The C1q domain of human complement C1q-like protein 4 poses a problem of mixed chemistry. The site considered here is made mostly of β-strands, where aliphatic and aromatic side chains lie among small polar groups and charges of both signs. A helical binder must cover the nonpolar patches while leaving each polar group with either a partner or access to water.

The target sequence is: GYVPRIAFYAGLRRPHEGYEVLRFDDVVTNVGNAYEAASGKFTCPMPGVYFFAYHVLMRGGDGTSMWADLMKNGQVRASAIAQDADQNYDYASNSVILHLDVGDEVFIKLDGGKVHGGNTNKYSTFSGFIIYPD

The starting design, a 90-residue minibinder, is: MTLKEKAEALLEEFAEKAEEIIEEYKESGDYLAEIIALADESIEKAVAIKDLFKESKSPEDAKLAKEFIALHNEFAQAAEKALKEIKESR

Structure prediction before any mutation:
């Protein structure tokens, strides 16, 4: 069978903080148009097994952390933590393989902390693609 | 048990379940079913590890959470590689 053409890759232009959904609005790739920049969410157009990866650059002060969760609808499916121990910025990064049904939403949500914006520099990114259709 | 000890137990439980899935694949031959099962188990354990630290974001707890999530990801990647190697040997 064919693997459908579903893939996206987007960067983060603006800083975020707190408990916000990260709206990766610097869209580079959006084959299949399943990713929506305005919401920061991938909406599954076809059931299957998908790969997602994200990298989020913290903006912090010494002793702070930034926690970034990959959400499937209302459920955490992967987590990553960045920590500023020595005035060095850190990345919260992770990846996941998920089975999705049509309409499932995948997005990155903060669970505390502050995130750098990067304009078009791709300091923070979110990407995904279908591996195997059902 | 300490948070560290609880996280270690979750890693060990994942390793045991991953071995079971790999053995099931040798019998079933159904790679798609087993990679989905492995992904589901990996997600369940990663969430459980993060949940141990959800009540505290102290520097010490954030460091432990980060370290154990990274270690869990290494275990998951090793299990996925083992499954793929068996698939490719057939």
């Amino acid at each position: 069978g064919y693997v459908p053409r579903i893939a996206f890759y987007a960067g983060l232009r603006r800083p975020h903080e707190g408990y916000e959904v990260l709206r990766f609005d610097d869209v580079v790739t959006n084959v299949g148009n399943a990713y929506e920049a305005a919401s920061g969410k991938f909406t599954c157009p076809m059931p299957g097994v998908y790969f997602f990866a994200y990298h989020v650059l913290m903006r912090g002060g010494d002793g702070t952390s930034m926690w970034a969760d990959l959400m499937k609808n209302g459920q955490v499916r992967a987590s990553a933590i960045a920590q500023d121990a020595d005035q060095n910025y850190d990345y919260a990064s992770n990846s996941v393989i998920l089975h999705l049904d049509v309409g499932d939403e995948v997005f990155i949500k903060l669970d505390g902390g502050k995130v750098h914006g990067g304009n078009t520099n791709k300091y923070s990114t979110f990407s995904g693609f279908i591996i195997y259709p059902d | 048990m300490t948070l560290k000890e609880k996280a270690e137990a979750l890693l060990e439980e994942f390793a045991e379940k991953a071995e079971e899935i790999i053995e099931e694949y040798k019998e079933s031959g159904d790679y798609l079913a087993e990679i989905i099962a492995l992904a589901d188990e990996s997600i369940e354990k990663a969430v459980a590890i993060k949940d141990l630290f959800k009540e505290s974001k102290s520097p010490e707890d954030a460091k432990l959470a980060k370290e154990f999530i990274a270690l869990h990801n290494e275990f998951a990647q090793a299990a996925e590689k083992a499954l793929k190697e068996i698939k490719e040997s057939r």

Every structure and every effect on binding described here is inferred by computation, and none has been measured. The starting design meets the target mainly through its second and third helices, and each candidate is made from, and compared with, the best design so far.

## Candidate 1: P59H

P59H leaves predicted binding about the same and is not kept. In helix 3, the proline's backbone hydrogen-bonds to target Q83; histidine also bonds to Q83 and rests against target G63. The pose shifts, binder K54 replaces K57 against target W67, and binder N73 loses its hydrogen bond to target N94, so gains and losses may cancel.

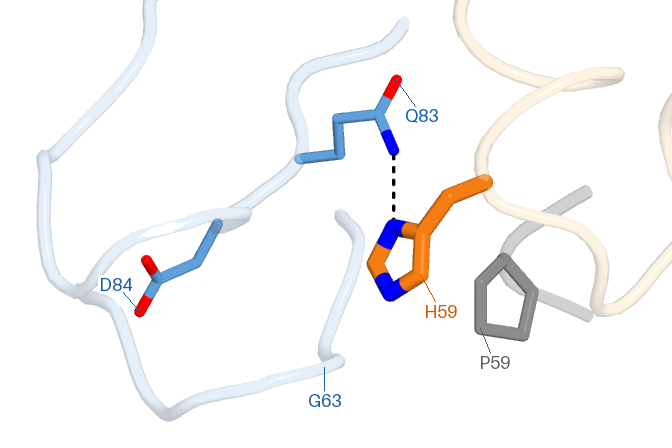
P59H beside target G63, Q83 and D84, with the old side chain in gray, the new one in orange and target residues in blue. Each close-up shows one of several predicted models, with close polar atoms joined by dashes; the description keeps to bonds found in a majority of the models.

## Candidate 2: I35L

With I35L the modelled interaction gets weaker, and the starting design stands. Neither isomer makes a steady target contact from this helix 2 position, yet the pose shifts and binder A39 leaves target I97, among other changes. Moving the side-chain branch may disturb the binder's own packing.

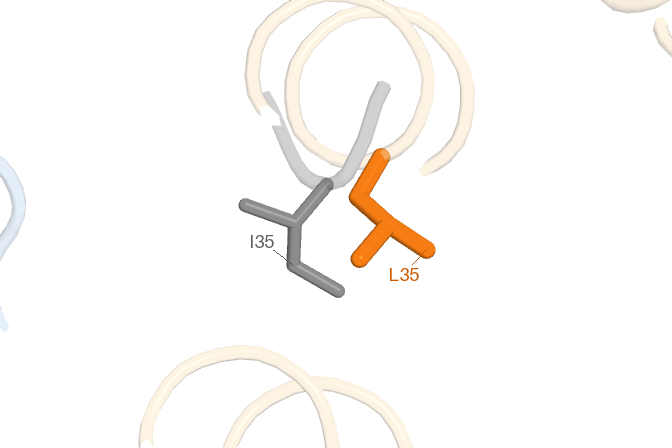
I35L, with no target residue near enough to draw.

## Candidate 3: I43D

Predicted binding is far weaker with I43D, which is discarded. Isoleucine in helix 2 lies against target R77 and V96, whereas the aspartate variant cannot be placed reliably. Although arginine could offer a salt bridge, losing nonpolar surface and burying a carboxylate beside valine probably cost more.

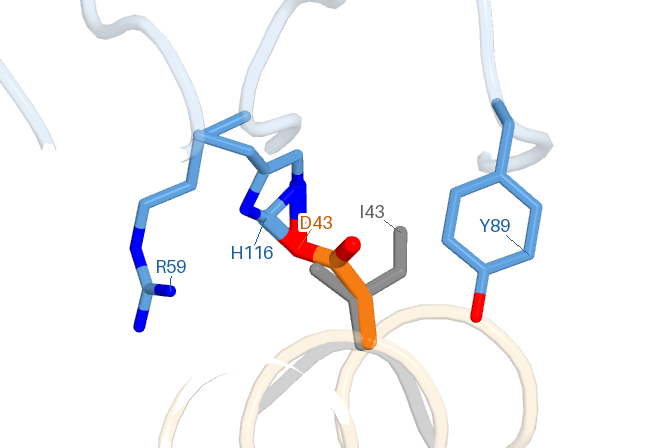
I43D with target R59, Y89 and H116, the old binder laid onto the new pose.

## Candidate 4: K50H

K50H is expected to hurt greatly and is set aside. This helix 2 lysine lies along target W67 and S79 and forms salt bridges with target D69 and D111. With histidine, no dependable binding mode emerges. A shorter, mostly neutral ring presumably cannot match lysine's reach and charge.

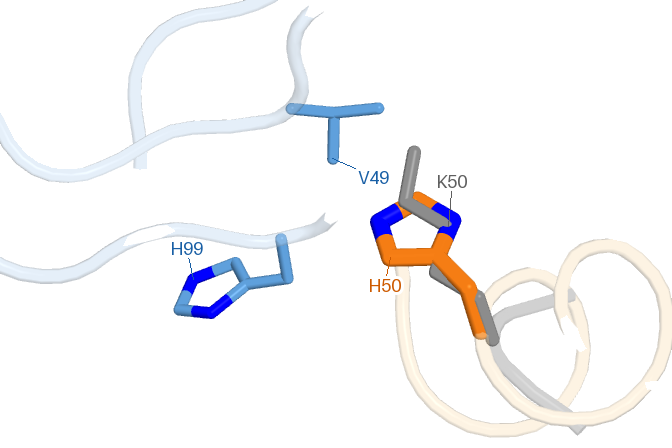
K50H with target V49 and H99, the old binder superimposed on the new pose.

## Candidate 5: I69A

The modelled interface improves greatly with I69A, giving a new best design so far. Both residues only graze target S79, I81 and N94 from helix 3. Elsewhere, binder V47 gains contact with target R77 and binder A65 with target I81, while binder N73 trades a hydrogen bond to target N94 for packing. The small, helix-favoring alanine may let its neighbors settle against the strands.

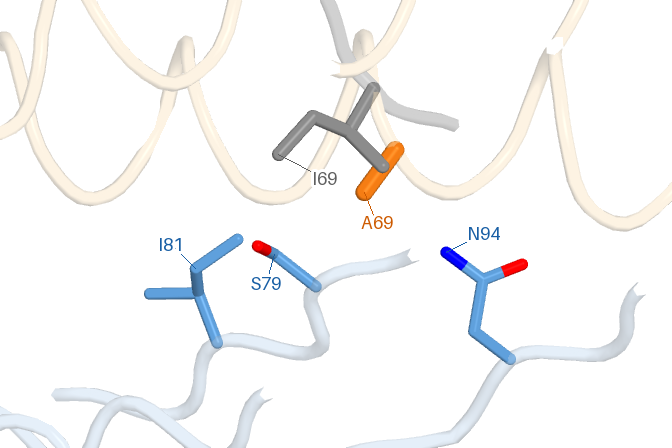
I69A beside target S79, I81 and N94.

## Candidate 6: I35L

Made now on the I69A design, I35L is inferior by the score and is dropped. Position 35 still has no stable target contact. Binder K84 and K87 gain contacts with target F129 and I131, but binder V47 leaves target V76, and binder K50 and A65 leave target W67. Again the effect appears indirect.

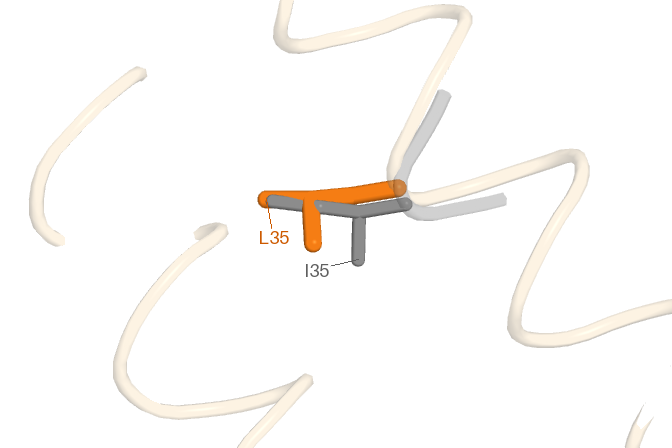
I35L in the I69A design, with no target residue within drawing range.

## Candidate 7: R90L

R90L makes predicted binding much weaker, so arginine stays. Both versions of the binder's last residue lie against target Y132. However, the backbone of binder K87 loses its hydrogen bond to that tyrosine, and binder V47 parts from target V76 and R77. Other contacts form, and the exchange does not clearly explain so large a penalty.

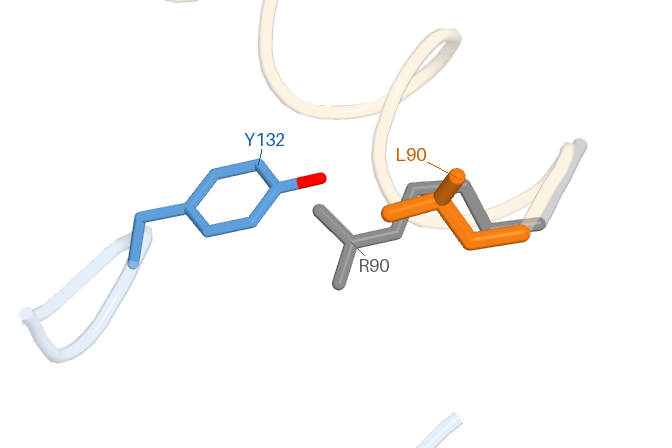
R90L beside target Y132.

## Candidate 8: H72K

The modelled interface deteriorates sharply with H72K, which is not retained. Histidine in helix 3 hydrogen-bonds to the backbone of target S95, while lysine leaves the binder's placement uncertain. A flexible, charged side chain is probably costly to strip of water against a strand backbone.

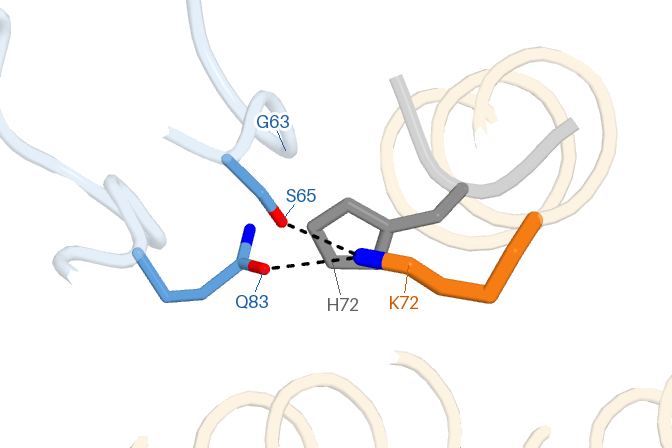
H72K with target G63, S65 and Q83, the old binder overlaid on the new pose.

## Candidate 9: Q77L

Q77L is slightly superior by the score and is carried forward with I69A. Glutamine in helix 3 only brushes target S95, whereas leucine sits against target F51. Covering an aromatic ring with an aliphatic side chain, in place of a little-used amide, plausibly supplies the small gain.

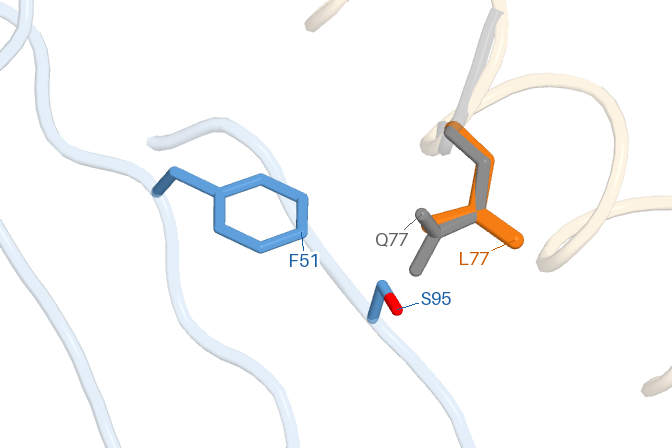
Q77L beside target F51 and S95.

## Candidate 10: K57G

With K57G the modelled interaction gets slightly stronger, and the best design so far becomes I69A+Q77L+K57G. The loop lysine touches target W67 and holds target D111 by a salt bridge and a hydrogen bond to its backbone. Glycine keeps none of these, and binder K50 also loses its salt bridge to target D69. The contacts do not explain the gain, though glycine may ease the turn between helices.

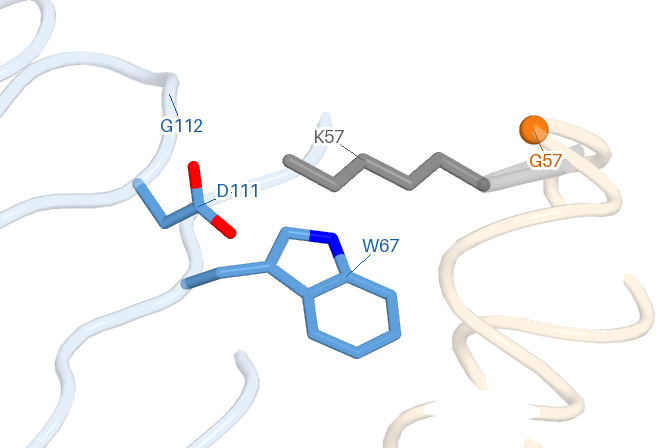
K57G beside target W67, D111 and G112.

## Candidate 11: N73S

N73S is far inferior by the score and is rejected. Asparagine in helix 3 rests on target N94 and hydrogen-bonds to both the backbone and side chain of target S95. Serine still engages both residues but loses the bond to the S95 backbone, probably for lack of reach. Binder V47 also leaves target V76 and R77, and restored salt bridges at binder K50 apparently do not compensate.

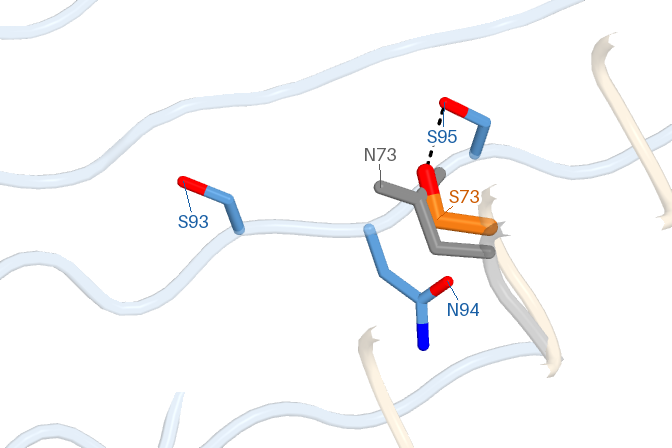
N73S beside target S93, N94 and S95.

## Candidate 12: A76T

Predicted binding is essentially unchanged by A76T, so alanine remains. From helix 3, alanine touches only target S95; threonine adds target F51, V96 and I97 and a hydrogen bond to the S95 backbone. Its poorer fit to a helix, or the cost of burying a hydroxyl, may offset these contacts.

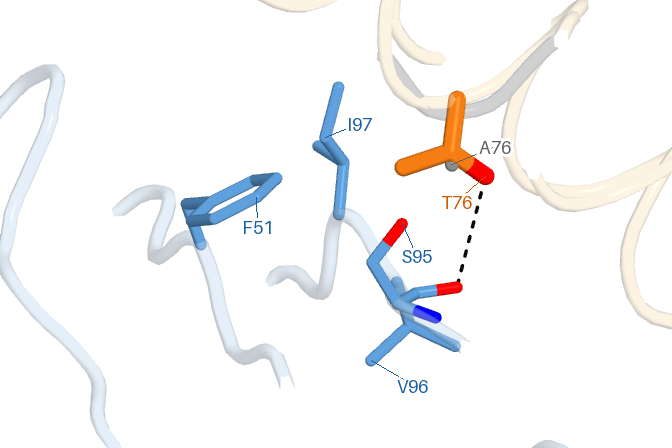
A76T beside target F51, S95, V96 and I97.

## Candidate 13: K63E

K63E is expected to hurt severely and is not adopted. This helix 3 lysine has no persistent target partner, yet the glutamate variant finds no convincing pose. Direct contacts offer no explanation, although charge reversal could alter longer-range electrostatics or the helix itself.

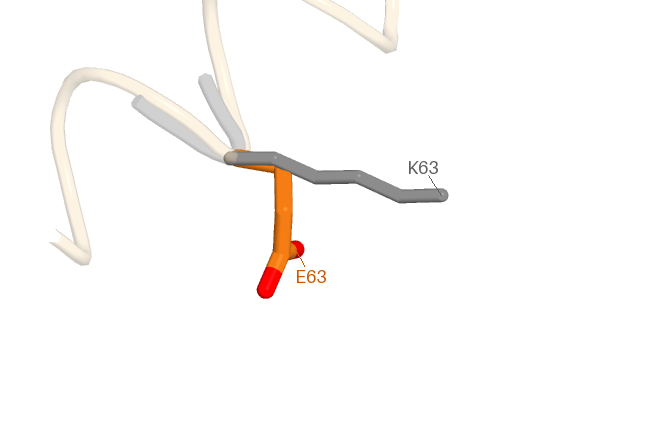
K63E, the old binder laid onto the new pose, with no target residue close enough to show.

## Candidate 14: K54E

The modelled interaction gets far weaker with K54E, and lysine is retained. From helix 2, it lies against target W67 and D111 and hydrogen-bonds to the D111 backbone. The glutamate variant has no well-defined placement, probably because a carboxylate cannot donate that bond and is repelled by the aspartate.

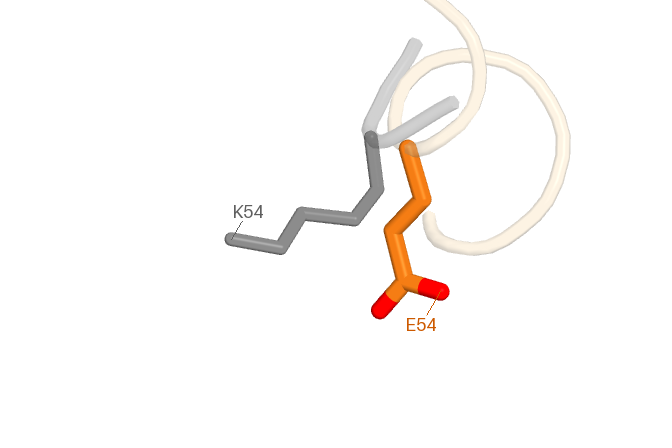
K54E, the old binder superimposed on the new pose, with no target residue near enough to draw.

## Candidate 15: N73K

Predicted binding is weaker with N73K, so asparagine stays. Lysine keeps contact with target N94 and hydrogen-bonds to target S93, but gives up both bonds to target S95. Like serine, it misses the S95 backbone. New contacts, including binder E80 with target I97 and binder R90 with target Y132, may explain its milder penalty.

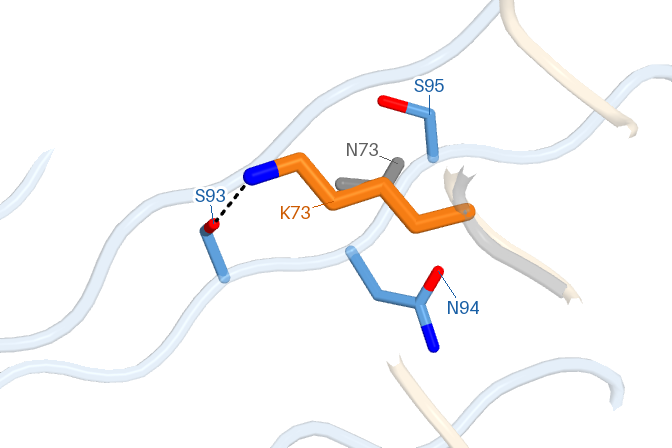
N73K beside target S93, N94 and S95.

## Candidate 16: H72F

With H72F the modelled interface deteriorates greatly, and the substitution is discarded. Phenylalanine preserves a ring but cannot make histidine's hydrogen bond to the target S95 backbone, and no reliable pose results. Together with H72K, this suggests that neither aromaticity nor a hydrogen-bond donor suffices alone.

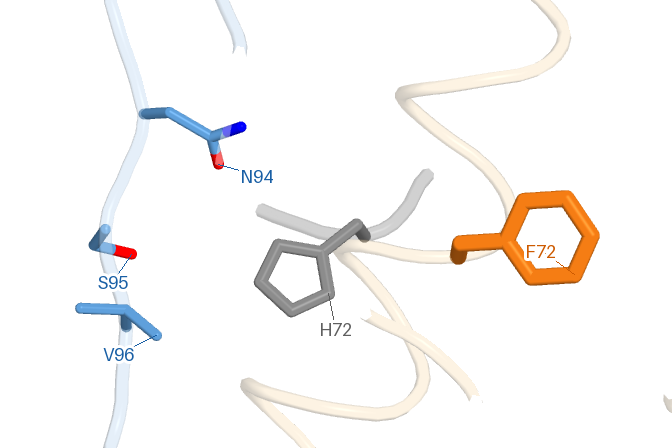
H72F beside target N94, S95 and V96.

## Candidate 17: R90V

R90V is much inferior by the score and is not kept. Arginine here only skims target Y132, and valine has no lasting contact. Binder K50 regains its salt bridges, but binder L32, I36 and A39 lose target Y132, V49 and I97, respectively. As with leucine, a nonpolar terminal residue seems to unsettle helix 2 packing indirectly.

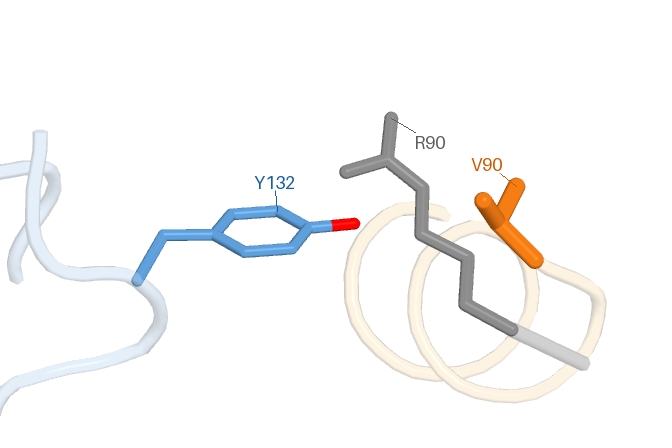
R90V beside target Y132.

## The resulting design and what the target favors

The best design overall is candidate 10, I69A+Q77L+K57G. Its predicted binding is far stronger than that of the start, with I69A the largest step, and its interface is modelled with confidence.

Its sequence is: MTLKEKAEALLEEFAEKAEEIIEEYKESGDYLAEIIALADESIEKAVAIKDLFKESGSPEDAKLAKEFAALHNEFALAAEKALKEIKESR

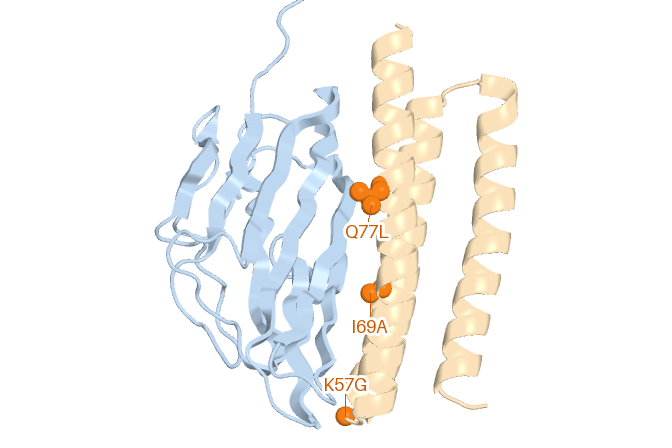
The final complex, with the target in pale blue, the binder in pale orange and side chains that differ from the start as orange spheres.

The predictions favor two helices laying nonpolar side chains across the strands. On helix 2, binder L32, I36, A39, I43 and V47 cover target Y132, V49, I97, V96 and V76, respectively, and binder E44 pairs with target R77. On helix 3, binder A65 meets target W67 and I81, binder L77 meets target F51, and binder L83 meets target I97 and I131. Small alanine is strongly preferred to isoleucine at binder position 69, and glycine slightly preferred to lysine at 57.

Among polar groups, the predictions favor binder H72 and N73 for hydrogen bonding to the target S95 backbone, and long lysines at binder positions 50 and 54 beside target W67 and its acidic neighbors. Binder K66 pairs with target D90, and binder K87 holds target I131 and Y132, though neither position is varied here.

The predictions disfavor acids at binder positions 43, 54 and 63, histidine at 50, leucine at 35, aliphatic residues at 90, and replacements at 72 or 73 that lose the backbone bond. Added contacts alone do not ensure stronger predicted binding, and residues with little or no direct contact can matter as much as those within the interface.